Substitutions in a nanobody against a Kribbella methyltransferase domain protein

The target is a methyltransferase domain-containing protein from the bacterium Kribbella, and the binder is a 119-residue nanobody. Both the structures and the direction of every binding change described here came from computation, and no experiment has confirmed them. Numbering runs sequentially along each chain.

Target sequence: MDHHEGVSDEPTQIPARARAARGFSQHLGFGEDSDERTGALLRSLAATKPDGHLLELGTGAGVGTAWLLDGMSAGSRLVSLDRNPETTELARKAVGDDSRVELVVTDIGEWLDRYDGPPFDLVFVDTYRGKFIARAQLLEWLAPGGIYVADHLLPHPDWAPDQQALVETFRREIVEDRSLAVTVLNWSSGLVLATKRSL

Starting design: QVQLQESGGGLVQAGGSLRLSCAASGSISSIRIMGWYRQAPGKLRELVAAIMSDGNTAYADSVKGRFTISRDNAKNTVYLQMNSLKAEDTAVYYCNALTREGSKLYDYWGQGTQVTVSS

Modelled complex:
Amino acid sequence: MDHHEGVSDEPTQIPARARAARGFSQHLGFGEDSDERTGALLRSLAATKPDGHLLELGTGAGVGTAWLLDGMSAGSRLVSLDRNPETTELARKAVGDDSRVELVVTDIGEWLDRYDGPPFDLVFVDTYRGKFIARAQLLEWLAPGGIYVADHLLPHPDWAPDQQALVETFRREIVEDRSLAVTVLNWSSGLVLATKRSL
Amino acid sequence: QVQLQESGGGLVQAGGSLRLSCAASGSISSIRIMGWYRQAPGKLRELVAAIMSDGNTAYADSVKGRFTISRDNAKNTVYLQMNSLKAEDTAVYYCNALTREGSKLYDYWGQGTQVTVSS
């Protein structure tokens, strides 16, 4: 939580649908949602991809989804994957009327194994798969100049003992990948931004 | 089982106001969230406003500042005060209640009430 005294980095404009999704999730007890600073970053990154193809791993209750949609152009498309039908139904209540997003209840691994569409311009990963396992597979679907974003990389009281080691391995491996231009942000929930280099 | 009954719809001129009501009955102690959705012909059903059991509210951007959701806990009724109505607010308005039992989410809908805004 690195705030400079007298300078706020909290967003001043929160999309109504992100507020609704967060409220639904918190009140129904369905777990953690993306931090608002992470959401604002996702919105900014989505805006860099006009008519872009975006992927979200871990729809949750749709908080991150709503932030991404707020940054997307009319021609952009988002696919958002989650295994949990209950939280996806909450996401559907908040953002399901937006034709730019497809909310898919699926096993993420099986979906990725079958994927044969175009590469992605922005990928947000809020799941174990795509960070700690199968990351290389996912990154092959990232377009040149595309951005991979992972969150929840700073220590948390609820982490299992081996979670620290997984994150440390991830942090080391991602910066060593020469196909990526990587920035590590010890900010918000702990983020990595990785842009796929052009050959 | 939760049953929802809407009332208050009708025809109104642009700039006018309406107040929708939704009375909940049945197994109401498990209701966590109540809200209003609307569906215009050829459109998907969209969230208009919601109120949580702690009183927190959420609104669609298209209605913020014009619509107010409120609740009377003694009557198990939520209201949608709709001011400064526009033609684009014309839709069937549906009341919704969300309950949770264990890990399962249950979703209850009213029959809907037509709101028509003439220009």

The starting design was modelled against a largely helical face of the target. At its centre, the binder's Ile33, Leu47, Ala50 and Met52 lay against a greasy patch formed by the target's Phe24, His27 and Leu28. To one side, Ala58 touched the target's Ala20 and Asp61 touched Ala16. To the other, the third loop (CDR3) ran along a second helix. There Leu98 covered the target's Lys93, Leu105 sat on Leu28 and Leu90 while its backbone hydrogen-bonded to Glu86, and Asp107 formed a salt bridge with Lys93, though close to the like-charged Glu89. The side chain of Arg100 hydrogen-bonded to the backbone of the target's Leu28 and Gly29.

1. The first design combined Gly55Asp/Asn56Tyr/Leu98Phe. Gly55 and Asn56, in the second loop (CDR2), had no steady contact, while Leu98 lay on the target's Lys93. The Gly55Asp/Asn56Tyr/Leu98Phe change seems to hurt, with a large predicted loss, so the starting design remained the working design. Tyr56 did reach the target's Gly23 and His27, and Phe98 spread over Leu28, Leu90 and Lys93. However, Arg100 lost its bond to Gly29, and Leu105 lost both its backbone bond to Glu86 and its contact with Leu90. The bulkier ring at 98 may have crowded Leu105, but the three substitutions cannot be separated here.

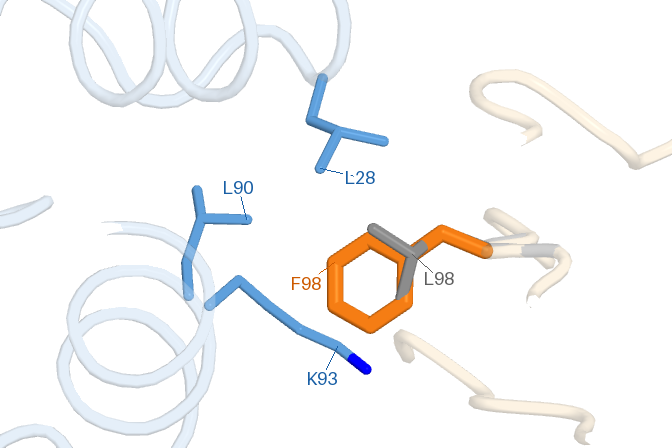
Close-up of Leu98Phe, with the old side chain gray, the new one orange and the target's Leu28, Leu90 and Lys93 blue. In every panel, a dashed line is a polar contact in that particular model; only those that persist from model to model count as bonds in the text.

2. The next design carried Met52Phe/Asn56Ser/Ala58Tyr, all in CDR2. Met52 covered the target's Gly23, Phe24 and His27, Asn56 touched nothing steadily, and Ala58 met only Ala20. Against the working design, Met52Phe/Asn56Ser/Ala58Tyr likely wins on binding, and all three substitutions were carried forward. Phe52 kept the same three neighbours, Tyr58 added Ala16 to Ala20, and Ser56 just grazed His27. Leu98 also gained Phe24, while Ala50 let go of it. Larger aromatic surfaces at 52 and 58 are a plausible reason, though the shares of the three are unknown.

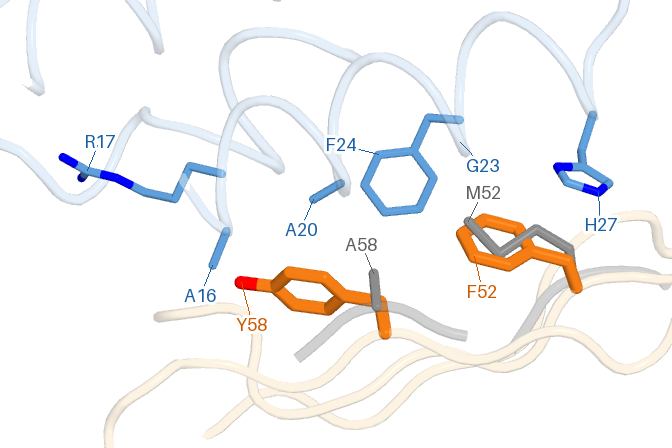
Close-up of Met52Phe and Ala58Tyr beside the target's Ala16, Arg17, Ala20, Gly23, Phe24 and His27.

3. Asp107Glu was tried alone. Asp107, in CDR3, formed the salt bridge with the target's Lys93 and sat near Glu89. The substitution leaves the predicted hold of the binder on the target looser than in the working design, which was kept. Glu107 still paired with Lys93 and still sat near Glu89, so the contacts do not explain the loss. The longer side chain may simply fit less well.

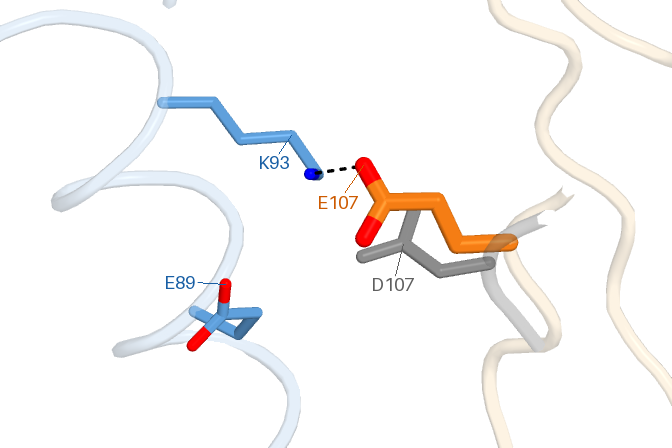
Close-up of Asp107Glu beside the target's Glu89 and Lys93.

4. This design joined Arg32Ser/Ile33Trp/Leu98Trp. In the working design, the side chain of Arg32 bonded to the backbone of the target's His27 and lay on Leu28. Ile33 nestled against Phe24, His27 and Leu28, and Leu98 against Phe24, Leu28 and Lys93. Predicted engagement of the target by the Arg32Ser/Ile33Trp/Leu98Trp variant waned badly, and the working design stood. The model gave no dependable placement for the new side chains, so their contacts cannot be read. Two bulky tryptophans may have been too much for this surface, but that is only a guess.

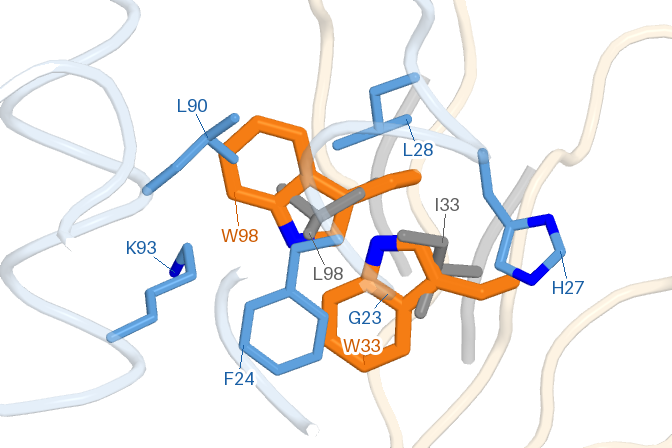
Close-up of Ile33Trp and Leu98Trp beside the target's Gly23, Phe24, His27, Leu28, Leu90 and Lys93.

5. Leu98Phe was now tested alone, replacing a leucine that touched the target's Phe24, Leu28 and Lys93. It likely makes the design a looser binder than the working design, which stayed in place. Phe98 gave up Phe24 for Leu90, and Leu105 lost Leu28. Tyr37 and Asn96 gained hydrogen bonds to Lys93, evidently without making up the difference. The larger ring probably disturbed the packing around it.

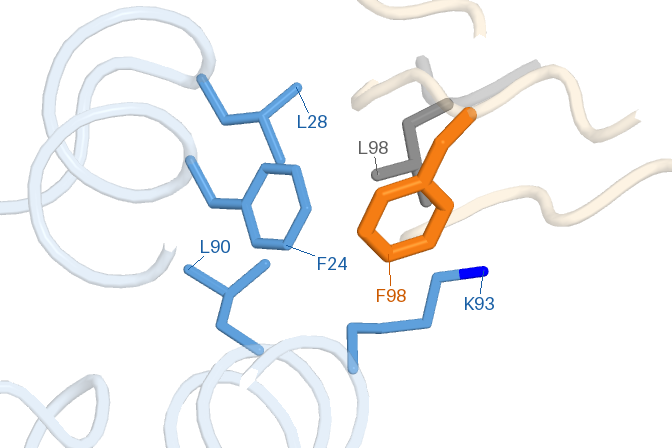
Close-up of Leu98Phe beside the target's Phe24, Leu28, Leu90 and Lys93.

6. Leu105Ile altered a CDR3 residue that lay among the target's Leu28, Phe30, Glu86 and Leu90 and used its backbone to bond with Glu86. When Leu105Ile is introduced into the working design, predicted binding is left essentially unchanged, and the leucine was retained. Ile105 kept every one of those contacts, as might be expected of a nonpolar side chain of the same size.

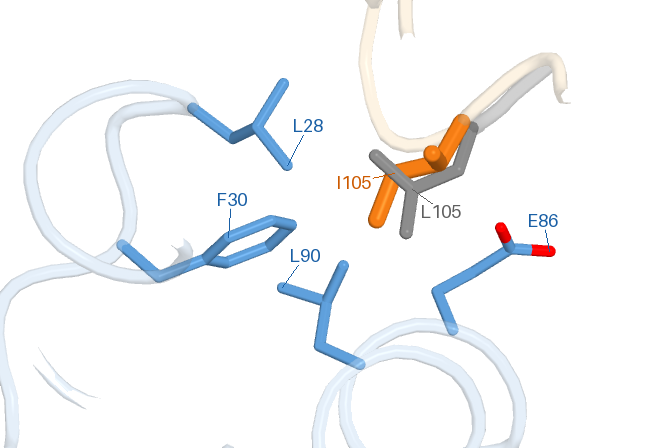
Close-up of Leu105Ile beside the target's Leu28, Phe30, Glu86 and Leu90.

7. Ser103Glu placed a negative charge at a CDR3 position that only brushed the target's Phe30 and Glu86. The change seems to do nothing to predicted binding, and Ser103 was kept. Glu103 brushed the same two residues. Repulsion from Glu86 might have been feared, but the contact is probably too slight for it to matter.

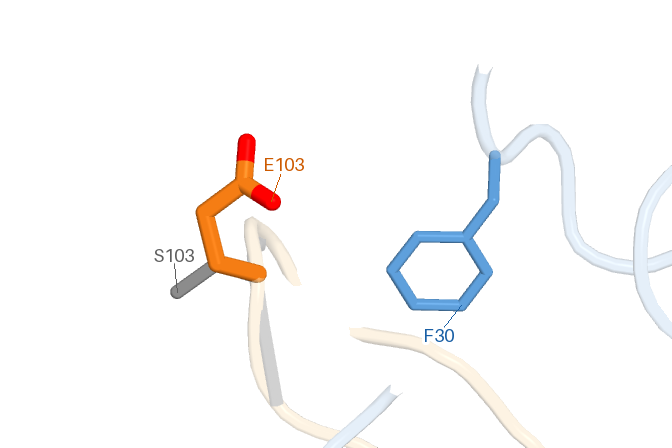
Close-up of Ser103Glu beside the target's Phe30.

8. Ile33Phe changed a residue of the first loop (CDR1) that touched the target's Phe24, His27 and Leu28. Against the working design, Ile33Phe likely loses on binding, and by a wide margin, so Ile33 stayed. Phe33 held on to Phe24 alone. A new hydrogen bond from Asn96 to Lys93 and a contact between Arg100 and Gly29 did not rescue it. The bulkier ring probably cannot settle where the branched isoleucine does.

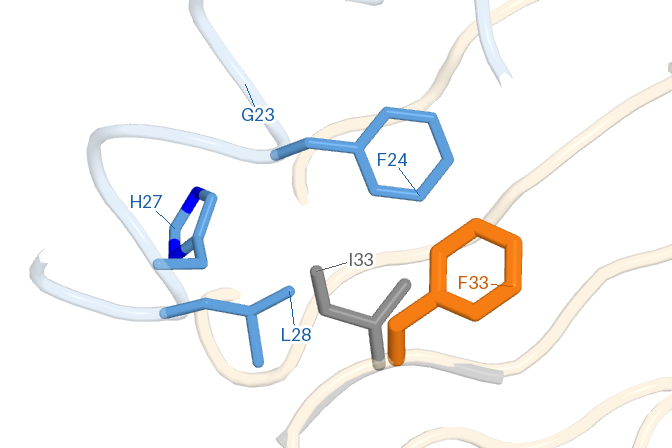
Close-up of Ile33Phe beside the target's Gly23, Phe24, His27 and Leu28.

9. Phe52Trp enlarged the ring already resting on the target's Gly23, Phe24 and His27. It leaves the predicted hold on the target tighter than in the working design, and Trp52 was carried forward. The new side chain met the same three residues, so the gain does not come from a new partner. Its broader aromatic surface may cover them more fully.

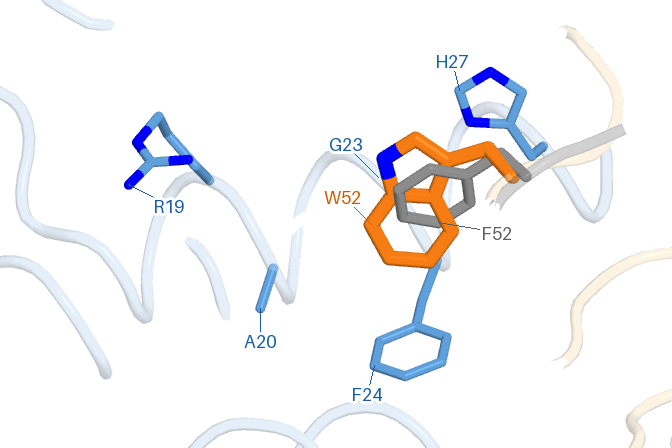
Close-up of Phe52Trp beside the target's Arg19, Ala20, Gly23, Phe24 and His27.

10. This design made the Arg32Ser/Asp54Tyr/Asp107Glu substitutions. Arg32 lay on the target's Leu28, Asp54 on His27, and Asp107 held its salt bridge with Lys93. Predicted engagement of the target by the variant waned sharply, and the working design was kept. Ser32 merely skimmed His27, Tyr54 and Glu107 found no steady partner, and Leu105 lost Leu28. Loss of the charge pairing with Lys93 is one likely contributor, but the three changes came together.

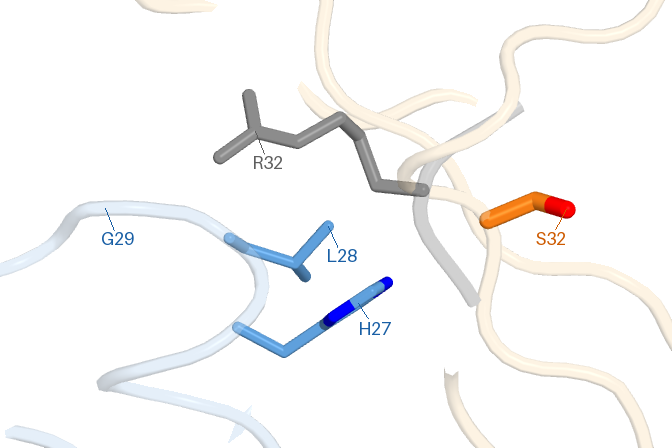
Close-up of Arg32Ser beside the target's His27, Leu28 and Gly29.

11. Ser103Gly removed the small side chain that grazed the target's Phe30 and Glu86. It likely makes the design neither a tighter nor a looser binder than the working design, and Ser103 stayed. Gly103 grazed only Glu86, and Arg100 lost its bond to the backbone of Gly29. The side chain at 103 probably contributes little.

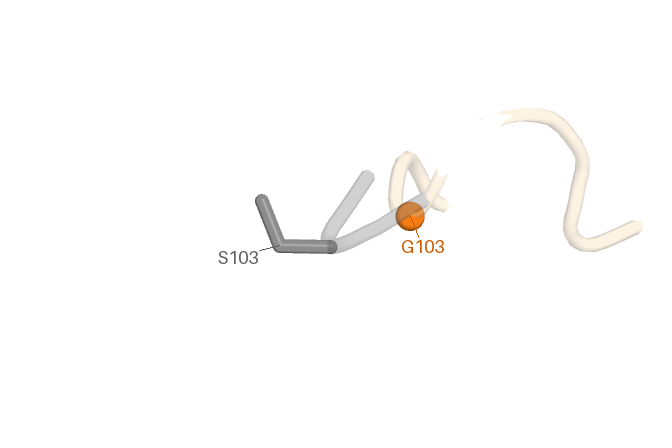
Close-up of Ser103Gly, where no target residue is close enough to be drawn.

12. Three CDR2 residues changed in Ser53Thr/Asp54Pro/Tyr58Phe. Ser53 lightly met the target's His27, Asp54 lay against it, and Tyr58 covered Ala16 and Ala20. When these substitutions are introduced into the working design, predicted binding is left essentially unchanged, and none was adopted. Thr53 now sat firmly on His27, Pro54 touched nothing steadily, and Phe58 covered Ala16, Arg17 and Ala20. Elsewhere, small gains and losses accompanied one another. An aromatic ring without the hydroxyl seems to suffice at 58, unless the other changes masked a cost.

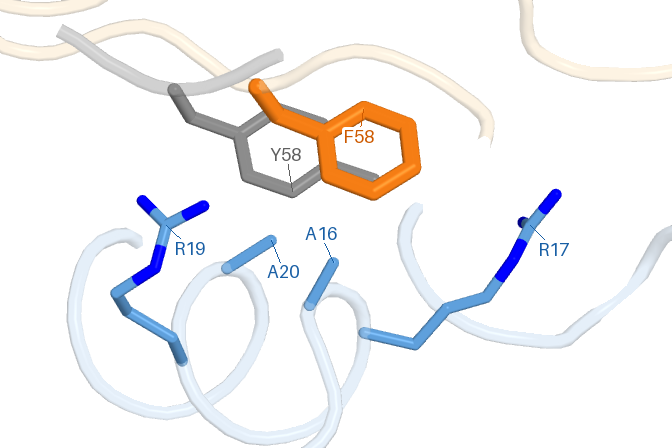
Close-up of Tyr58Phe beside the target's Ala16, Arg17, Arg19 and Ala20.

13. The next design brought in Ser56Gln/Tyr58Trp/Leu98Tyr. Ser56 skimmed the target's His27, Tyr58 lay on Ala16 and Ala20, and Leu98 on Phe24 and Lys93. The Ser56Gln/Tyr58Trp/Leu98Tyr change seems to hurt, with a large predicted loss, and the working design stood. Trp58 actually gained contacts, including a side-chain bond to the backbone of Ala16 and packing on Arg19. Gln56 had no steady contact, and Tyr98 left Phe24 for Leu28 and Leu90 while keeping Lys93. An oversized ring at 98 is again a plausible culprit, though not an isolated one.

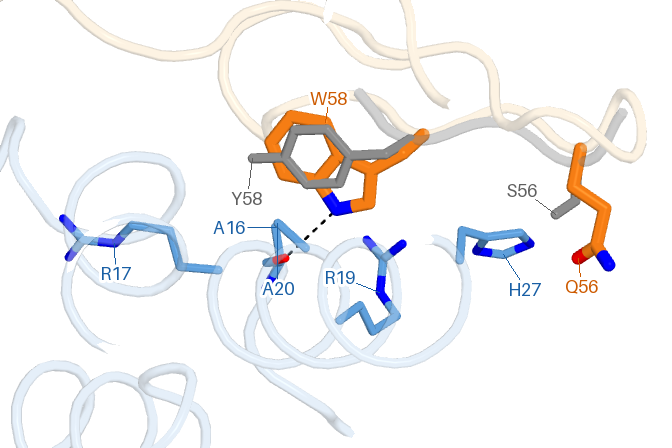
Close-up of Ser56Gln and Tyr58Trp beside the target's Ala16, Arg17, Arg19, Ala20 and His27.

14. Ile33Gly/Trp52Tyr/Leu105Asn altered three central positions: Ile33 on the target's Phe24, His27 and Leu28; Trp52 on Gly23, Phe24 and His27; and Leu105 on Leu28, Phe30, Glu86 and Leu90. Against the working design, this combination likely loses on binding, and heavily, so nothing was carried forward. No trustworthy placement emerged for the new residues. Removing nonpolar bulk at 33 and putting a polar side chain at 105 would both be expected to weaken a greasy contact.

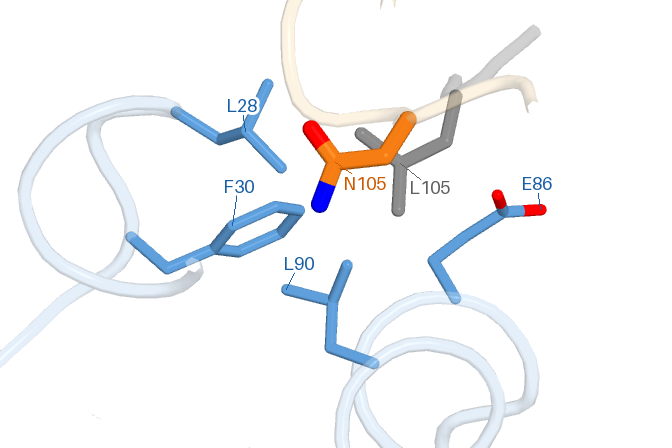
Close-up of Leu105Asn, the variant laid onto the earlier design's pose, beside the target's Leu28, Phe30, Glu86 and Leu90.

15. This design combined Ser53Asn/Asp54His/Leu105Met. Ser53 and Asp54 both met the target's His27, the former only lightly, and Leu105 occupied its usual place among Leu28, Phe30, Glu86 and Leu90. The substitutions leave the predicted hold on the target much looser than in the working design, which was retained. His54 stayed on His27 and Asn53 touched nothing steadily. Met105 kept its backbone bond to Glu86 and its contact with Leu90 but lost Leu28 and Phe30. The flexible methionine may fill that space poorly, though its share of the loss is not isolated.

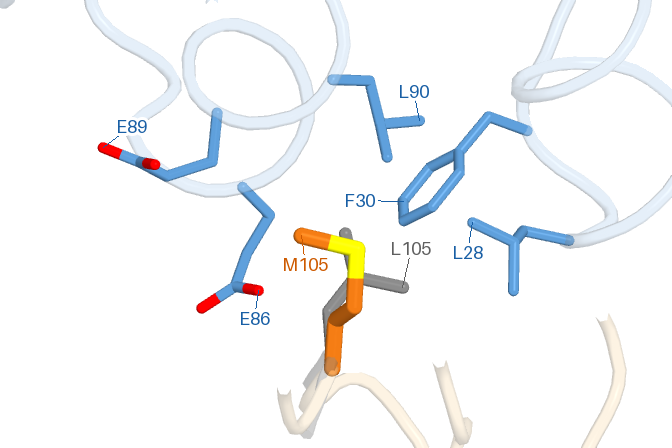
Close-up of Leu105Met beside the target's Leu28, Phe30, Glu86, Glu89 and Leu90.

16. Glu101Ile exchanged a charged CDR3 residue that had no steady contact with the target. Predicted engagement of the target by the variant persisted unchanged, and Glu101 was kept. Ile101 touched nothing steadily either, which fits a position lying outside the interface.

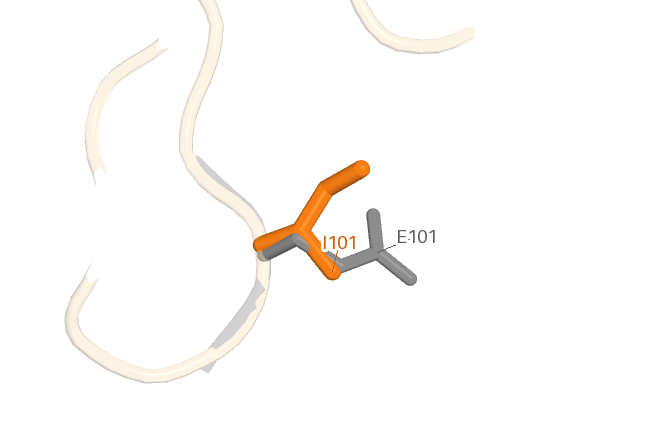
Close-up of Glu101Ile, where no target residue is close enough to be drawn.

17. The last design joined Ser56Asn/Tyr58His/Leu105Ile. Ser56 skimmed the target's His27, Tyr58 covered Ala16 and Ala20, and Leu105 lay among Leu28, Phe30, Glu86 and Leu90. The combination likely makes the design neither a tighter nor a looser binder than the working design, which was left as it was. His58 kept both alanines and Asn56 touched nothing steadily. Ile105 held Leu28, Phe30 and the backbone bond to Glu86 but lost Leu90. His58 is still an aromatic ring, which may be why the site tolerated it.

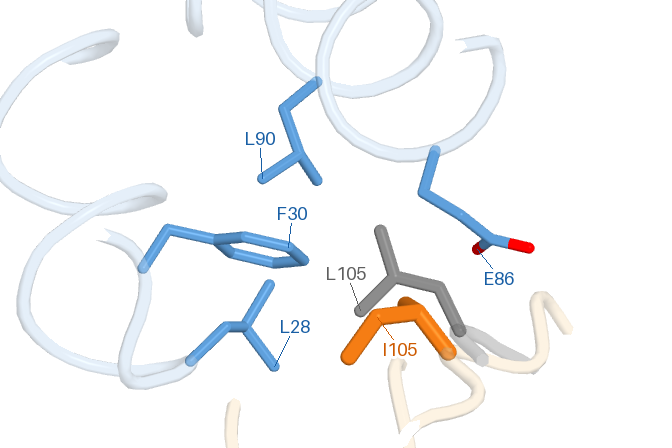
Close-up of Leu105Ile beside the target's Leu28, Phe30, Glu86 and Leu90.

The best design overall was therefore the one from the ninth paragraph, which differs from the start by Met52Trp, Asn56Ser and Ala58Tyr. It is predicted to bind far better than the starting design.

Final design: QVQLQESGGGLVQAGGSLRLSCAASGSISSIRIMGWYRQAPGKLRELVAAIWSDGSTYYADSVKGRFTISRDNAKNTVYLQMNSLKAEDTAVYYCNALTREGSKLYDYWGQGTQVTVSS

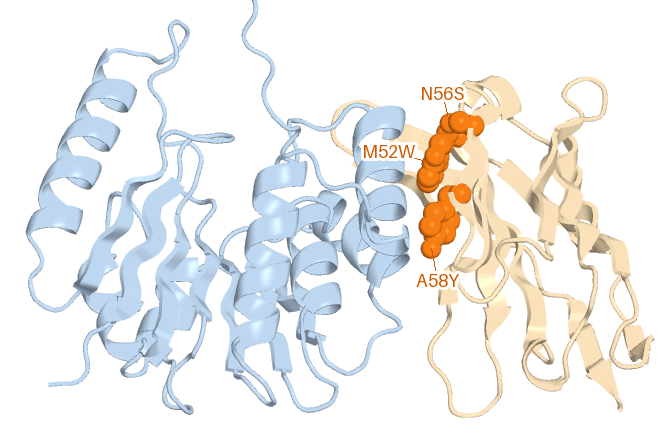
The whole final complex, with the target pale blue, the binder pale orange and the side chains that differ from the start shown as orange spheres.

What this target wants, as far as the predictions go, is a snug nonpolar surface over Phe24, His27 and Leu28, flanked by a well-placed charge. Position 52 favors a large aromatic: tryptophan beat phenylalanine in a direct comparison. Position 58 appears to suit an aromatic ring over Ala16 and Ala20, with tyrosine, phenylalanine and histidine coming out about level, the last two only in combinations.

Positions 33 and 98 favor the aliphatic side chains they began with. Phenylalanine alone was costly at either, and severely so at 33; the other replacements there failed too, but always in company. Position 105 favors leucine or isoleucine, while methionine and asparagine appeared only in losing combinations. At 107, aspartate is preferred to glutamate for pairing with Lys93. Arg32 is probably worth keeping, since both designs that replaced it with serine did much worse, though neither tested it alone.

Positions 101 and 103 look tolerant, so they offer little leverage on binding. The predictions advise against forcing larger rings into 33 or 98, and against judging a substitution by its number of contacts: several designs gained new ones and were still predicted to bind less well.